A binder at this site had to satisfy mixed chemistry. The target, a helix-turn-helix transcriptional regulator from Pseudomonadota, offered nonpolar side chains on its helices, acidic and basic groups side by side, and a glycine-rich tail with exposed backbone. The binder was a nanobody, numbered here sequentially along its chain. All structures and binding outcomes were computed, and none was measured.

Target sequence: MKAIQLKMARAAVGLGVRELAELAGVTANTITRIENGADAKQSTLDALQAVLERDVIFLSDGETTSGGPGVRLRDKFGQGTE

Starting nanobody: QVQLVESGGGLVQPGGSLRLSCAASGSGFFPLIMGWYRQAPGEQRESVASMDSIGNTRYADSVKGRFTISRDNAKNTVALQMNSLKPEDTAVYYCHADIMTRPGSGDYWGQGTQVTVSS

Co-folded model of the target and the binder:
């Protein structure tokens, strides 16, 4: 997961920085720094990705079509379980 | 703890309208998707309509053009306006939410509200 993909995914699911921080167990400043290009521990990136992957798919450069890295919303319609 | 409470079901004649409402209450949660499922006797529960937190909607083909979902993110409420009701719409309607919390995410369900369309 790249920094631009973090910001794309957060926007796609409608989470603010503070909300994502709470859900991932990190500080809001940590997310802001990563989105601004700071290096991060792999454990921090994994925690952020784990929260967001429930609702998005991270696409590598050129995956599915030509272009850079991206995200795609998962289709969760009709997938609710008891 | 998160609880979903539905209201607005009832008995209506074919061609009539009903509006269902659902509120999610509790603390420390973020509803990503809110929506409605329904289940008729002897059938599997099916998705009717959903809306995500940024306003994208989905509808079952059988209700498109007749049902409209709306959502108030500040109040964590979702509503389903059901117009041009048919006997085939008779079912128990369940509020559904896909909710994120720190210890985990999951599906939450209301208790169900009966909608009966009959002359």
């Amino acid at each position: 997961m790249k920094a631009i993909q973090l910001k794309m995914a957060r926007a796609a699911v409608g989470l603010g920085v503070r909300e994502l921080a709470e859900l991932a167990g990190v500080t809001a400043n940590t997310i802001t720094r990563i989105e601004n290009g700071a290096d991060a521990k792999q454990s921090t990136l994994d925690a952020l990705q784990a929260v967001l992957e429930r609702d998005v798919i991270f696409l590598s450069d050129g995956e599915t079509t030509s272009g850079g890295p991206g995200v795609r919303l998962r289709d969760k319609f009709g997938q609710g379980t008891e | 703890q998160v609880q979903l409470v539905e209201s607005g079901g009832g008995l209506v004649q074919p061609g009539g309208s009903l509006r269902l409402s659902c509120a999610a209450s509790g603390s420390g949660f973020f509803p990503l998707i809110m929506g409605w499922y329904r289940q008729a006797p002897g059938e599997q529960r099916e998705s009717v309509a959903s809306m995500d937190s940024i306003g994208n909607t989905r509808y079952a083909d059988s209700v498109k053009g007749r049902f409209t979902i709306s959502r108030d993110n500040a109040k964590n409420t979702v509503a389903l306006q059901m117009n041009s009701l048919k006997p085939e719409d008779t079912a128990v309607y369940y509020c559904h939410a896909d909710i994120m919390t720190r210890p985990g995410s999951g599906d939450y369900w209301g208790q169900g509200t009966q909608v009966t369309v009959s002359s």

Each trial edited the best design so far, called the incumbent, and was judged against it.

## Trial 1: Asp107Gly

Asp107Gly removed a CDR3 side chain that lay against the target's Gly80 and Thr81, hydrogen-bonding to the threonine and its backbone. The predicted takeaway was that binding deteriorated. The variant could not be placed reliably, probably because the tail had lost a polar anchor.

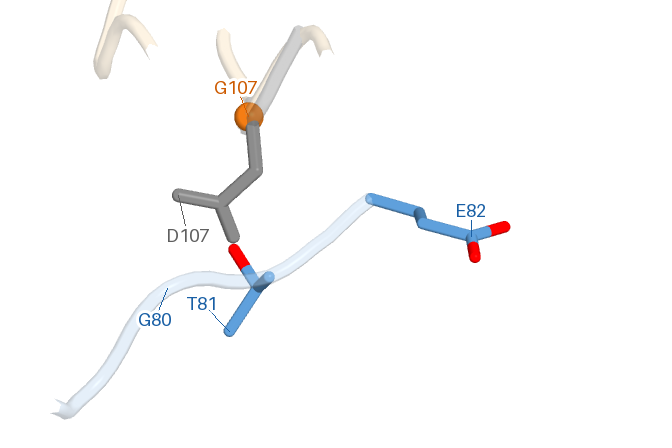
Asp107Gly near the target's Gly80, Thr81 and Glu82, with the old side chain gray, the new one orange and target residues blue. In every panel, a dashed line is a polar contact in that particular model; a bond that most other predictions lack is treated as absent in the text.

## Trial 2: Ser105Gly

Ser105Gly trimmed a CDR3 residue resting on the target's Arg54. With this edit present, the binder's hold was predicted to stay about the same, so the incumbent remained. Gly105 only grazed Arg54, but the backbones of the binder's Ile99 and Gly104 gained hydrogen bonds to it, perhaps compensating.

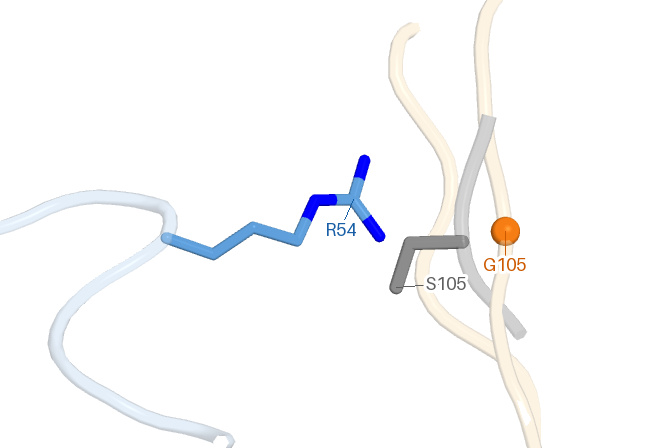
Ser105Gly beside the target's Arg54.

## Trial 3: Arg58Glu

Arg58Glu reversed the charge of a CDR2 residue that formed a salt bridge with the target's Asp75 and leaned on Phe77. The computed effect on binding was a large reduction. No dependable pose emerged; a carboxylate facing Asp75 would presumably have turned attraction into repulsion.

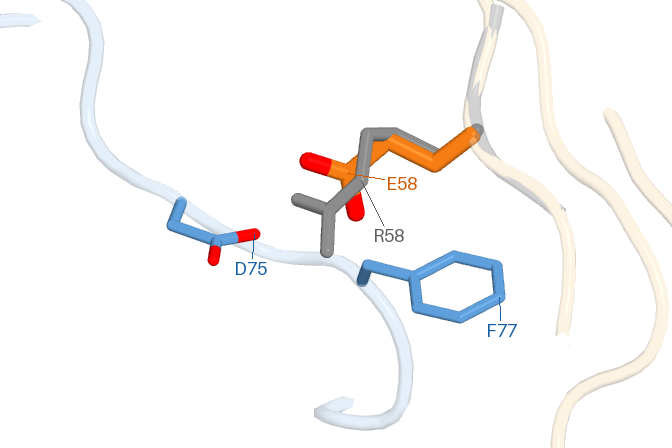
Arg58Glu, laid onto the earlier design's pose, with the target's Asp75 and Phe77.

## Trial 4: Ser105Arg

Ser105Arg put a long cation in place of the CDR3 serine touching the target's Arg54. In this variant, predicted recognition was poorer than in the incumbent. Its placement was uncertain, and positive charge so close to Arg54 was a plausible cause.

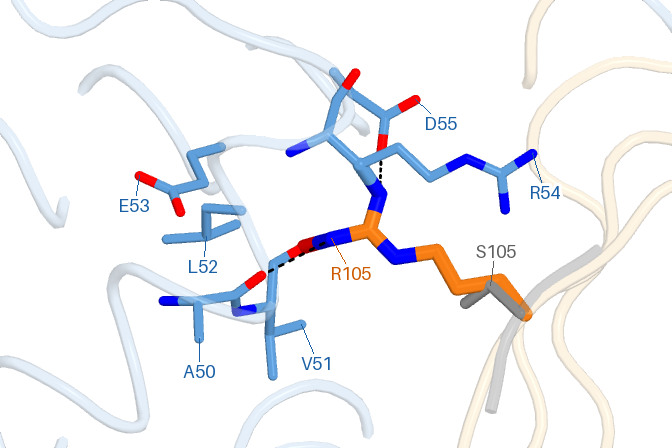
Ser105Arg beside the target's stretch from Ala50 to Asp55.

## Trial 5: Ile33Asp and Arg58Val

Ile33Asp altered a CDR1 residue lying against the target's Lys76, while Arg58Val replaced the partner of the target's Asp75 and Phe77. The takeaway for the pair was a steep predicted decline in binding. The complex was too uncertain to interpret. Valine could not keep the salt bridge, and aspartate offered less nonpolar surface than isoleucine, but their effects could not be separated.

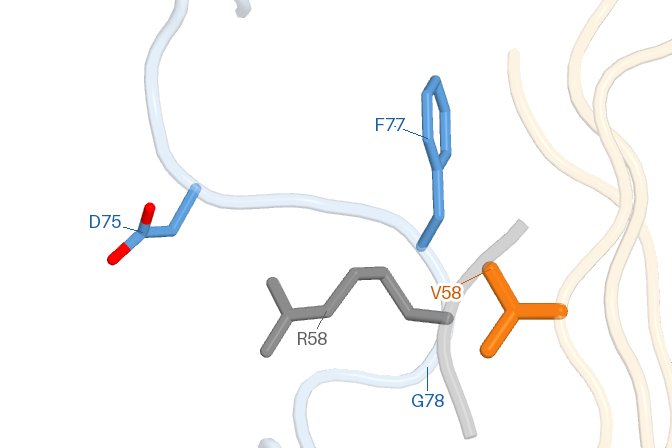
Arg58Val near the target's Asp75, Phe77 and Gly78.

## Trial 6: Arg102Trp

Arg102Trp introduced an aromatic ring where a CDR3 arginine touched the target's Leu23. With tryptophan present, the binder's hold was expected to loosen. Trp102 still met Leu23, a chemically reasonable partner, so the contacts did not explain the loss.

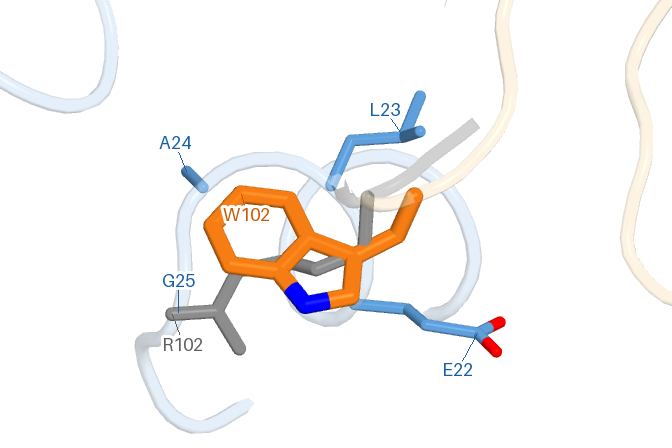
Arg102Trp near the target's Glu22, Leu23, Ala24 and Gly25.

## Trial 7: Asp98Glu

Asp98Glu lengthened a CDR3 acid that formed a salt bridge with the target's Lys76 while sitting near the like-charged Asp55. The modelled effect on binding was a severe reduction. No trustworthy arrangement was found. Since the charge was unchanged, geometry was the likely culprit: an extra methylene could have moved the carboxylate away from Lys76 or toward Asp55.

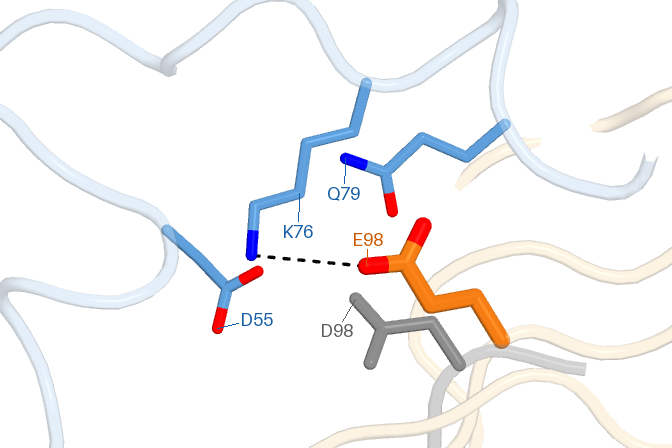
Asp98Glu with the target's Asp55, Lys76 and Gln79.

## Trial 8: Arg58Pro

Arg58Pro placed a rigid ring at the CDR2 position that engaged the target's Asp75 and Phe77. Predicted recognition was far poorer than in the incumbent. The binding mode again went unresolved. Proline may have strained the backbone, but every replacement here had removed the long cationic side chain, which suggested a common cause.

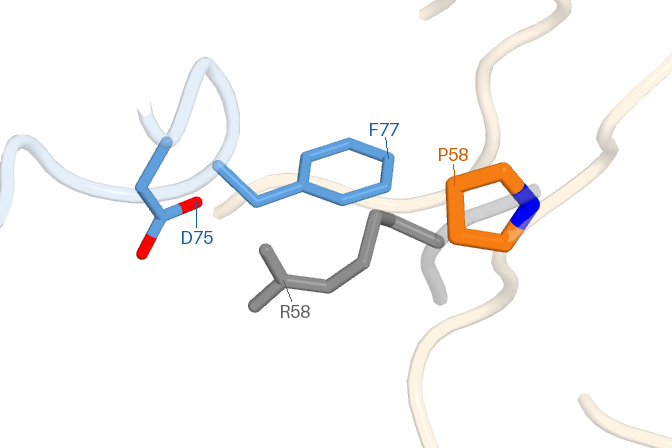
Arg58Pro beside the target's Asp75 and Phe77.

## Trial 9: Tyr59Leu

Tyr59Leu changed a CDR2 residue that only brushed the target's Phe77. The computed takeaway was that binding deteriorated sharply. The variant had no credible pose, which so faint a contact could hardly explain. The aromatic ring may instead have supported the nanobody's own structure next to Arg58.

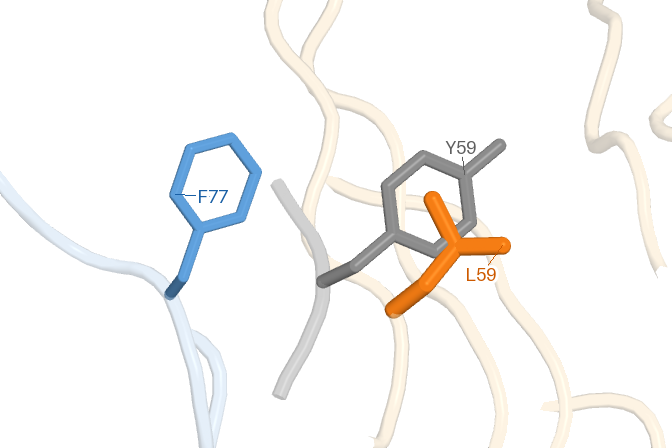
Tyr59Leu near the target's Phe77.

## Trial 10: Ser105Glu

Ser105Glu brought an acid to the CDR3 position next to the target's Arg54. With it, the binder's grip was predicted to hold roughly steady, and the edit was not retained. Glu105 kept the Arg54 contact and formed a salt bridge with the target's Lys76, but also approached Asp55. Attraction and repulsion may have cancelled.

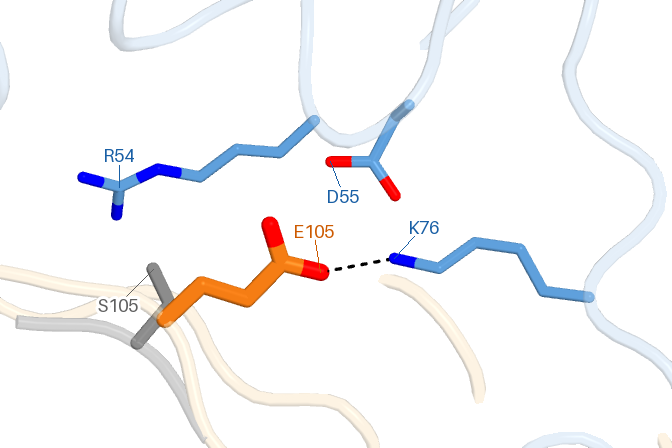
Ser105Glu among the target's Arg54, Asp55 and Lys76.

## Trial 11: Phe30Tyr

Phe30Tyr added a hydroxyl to a CDR1 ring resting on the target's Leu15 and Glu19. The predicted effect on binding was about neutral, leaving the incumbent in place. Tyr30 kept those neighbours, reached the target's Glu22 and Leu23, and hydrogen-bonded to Glu22. That bond may merely have replaced bonds to water.

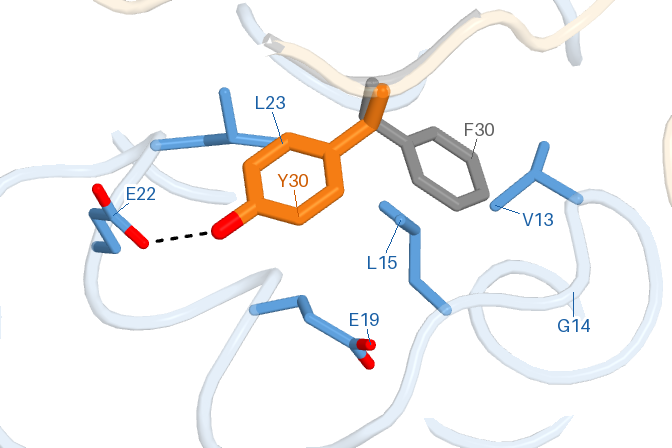
Phe30Tyr with the target's Leu15, Glu19, Glu22 and Leu23.

## Trial 12: Tyr59Phe and Met100Leu

Tyr59Phe took the hydroxyl from the CDR2 ring skimming the target's Phe77, and Met100Leu exchanged a CDR3 residue nestled against the target's Leu23 and Val51. In this variant, predicted recognition was improved, and it became the incumbent.

Phe59 remained marginal to the interface, while Leu100 met Leu23 and Arg54. The binder's Leu32 also gained contact with Arg54, and its Asp98 no longer sat close to the target's Asp55. Better seating of the loops was plausible, but this trial could credit neither edit alone.

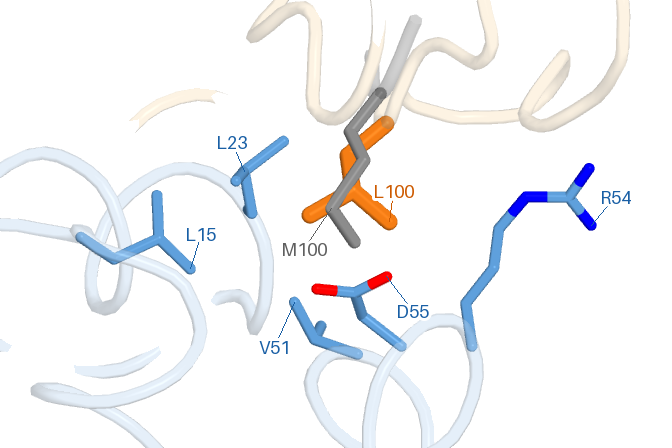
Met100Leu among the target's Leu15, Leu23, Val51, Arg54 and Asp55.

## Trial 13: Ile33Leu

Ile33Leu shifted the branch point of the CDR1 side chain against the target's Lys76. The predicted takeaway was that binding improved, and the edit was carried forward. Leu33 kept that contact, while the binder's Asp98 settled against the target's Arg54 and Lys76, despite nearing Asp55 again. Leucine's shape probably allowed a closer fit around these basic residues.

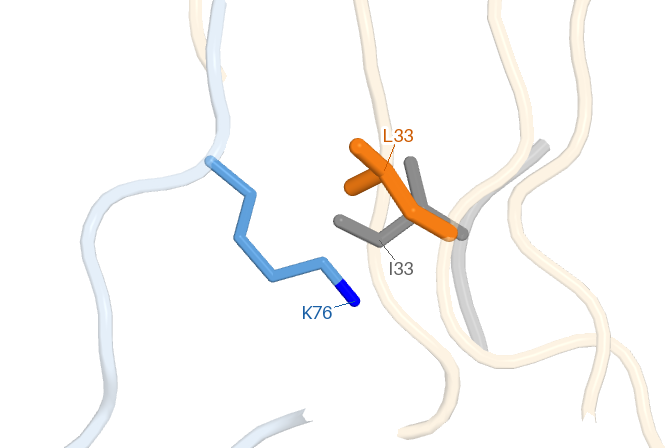
Ile33Leu beside the target's Lys76.

## Trial 14: Leu100Met

Leu100Met restored methionine in CDR3, where leucine now touched the target's Leu23, Val51 and Arg54. With methionine back, the binder's hold was expected to loosen, so leucine stayed. Met100 reached the same partners, but the binder's Leu32 lost touch with Arg54, and Asp98 fitted less snugly against Arg54 and Lys76. This isolated a benefit of leucine in this background, perhaps because its less flexible side chain organized its neighbours.

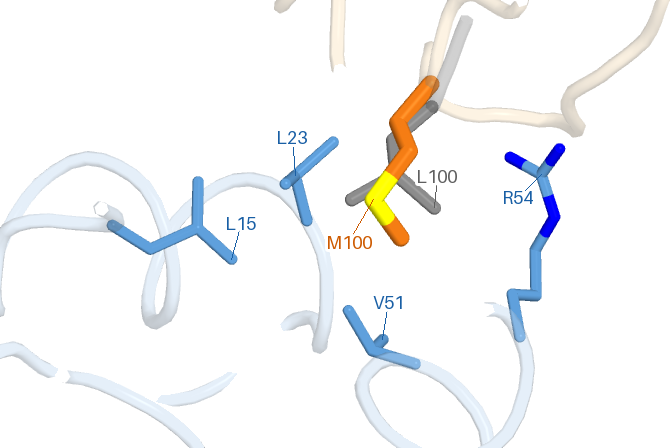
Leu100Met among the target's Leu15, Leu23, Val51 and Arg54.

## Trial 15: Leu32Thr

Leu32Thr made a smaller, polar residue of the CDR1 leucine lying against the target's Arg54 and Asp55. The computed effect on binding was an improvement, and the variant took over as incumbent.

Thr32 stayed against Asp55 and hydrogen-bonded to both it and the target's Lys76. The binder's Trp109 reached the target's Glu82, although Asp98 eased off Arg54 and Leu100 left Val51. A hydroxyl, able to both donate and accept hydrogen bonds, probably suited these opposite charges better than a hydrocarbon did.

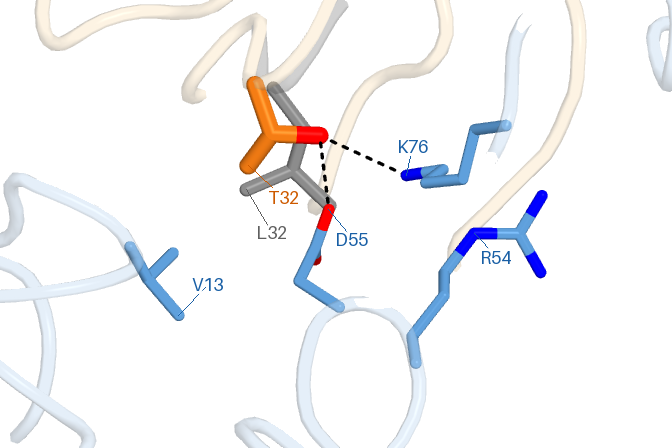
Leu32Thr with the target's Val13, Arg54, Asp55 and Lys76.

## Trial 16: Asp98His

Asp98His replaced the CDR3 acid that by now formed salt bridges with the target's Arg54 and Lys76, still near Asp55. Predicted recognition was poorer than in the incumbent, which was kept. His98 found no lasting partner, and the binder's Ser105 and Trp109 parted from Arg54 and Glu82, respectively. Losing the salt bridges apparently outweighed any relief from repulsion.

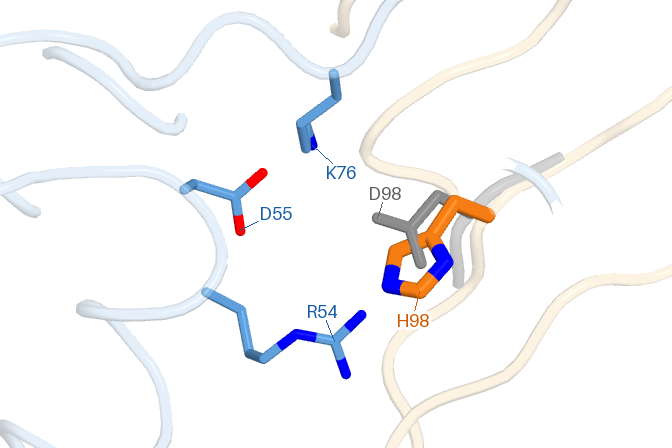
Asp98His near the target's Arg54, Asp55 and Lys76.

## What the target wanted

The best design came from trial 15 and carried Leu32Thr, Ile33Leu, Tyr59Phe and Met100Leu. Its predicted binding was far better than that of the starting nanobody, although its interface was modelled with only moderate confidence.

Final nanobody: QVQLVESGGGLVQPGGSLRLSCAASGSGFFPTLMGWYRQAPGEQRESVASMDSIGNTRFADSVKGRFTISRDNAKNTVALQMNSLKPEDTAVYYCHADILTRPGSGDYWGQGTQVTVSS

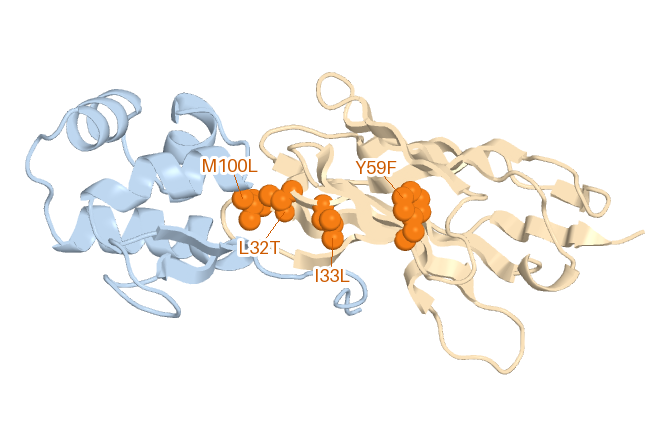
The final complex, with the target pale blue, the binder pale orange and side chains that differ from the start as orange spheres.

At the target's cluster of Arg54, Asp55 and Lys76, the predictions favored a short acid at binder position 98, a small hydroxyl-bearing residue at 32 and leucine at 33. On the nonpolar helical surface, they favored leucine at 100 against the target's Leu23, and accepted either phenylalanine or tyrosine at 30 against Leu15.

Along the tail, they favored the binder's Arg58 for Asp75 and Phe77, and its Asp107 for Thr81. The binder's framework residues Tyr37 and Trp109 also hydrogen-bonded to the tail's backbone, and its Arg45 paired with Glu82, though these were never varied. An aromatic ring at 59 appeared important, with no separate evidence for phenylalanine over tyrosine.

The predictions counted against replacing the binder's Arg58 or Asp107, lengthening or neutralizing Asp98, and placing leucine at 59, tryptophan at 102 or arginine at 105. An added salt bridge or hydrogen bond did not guarantee a predicted gain; the preferred side chains seemed to match the target in reach and shape as well as charge.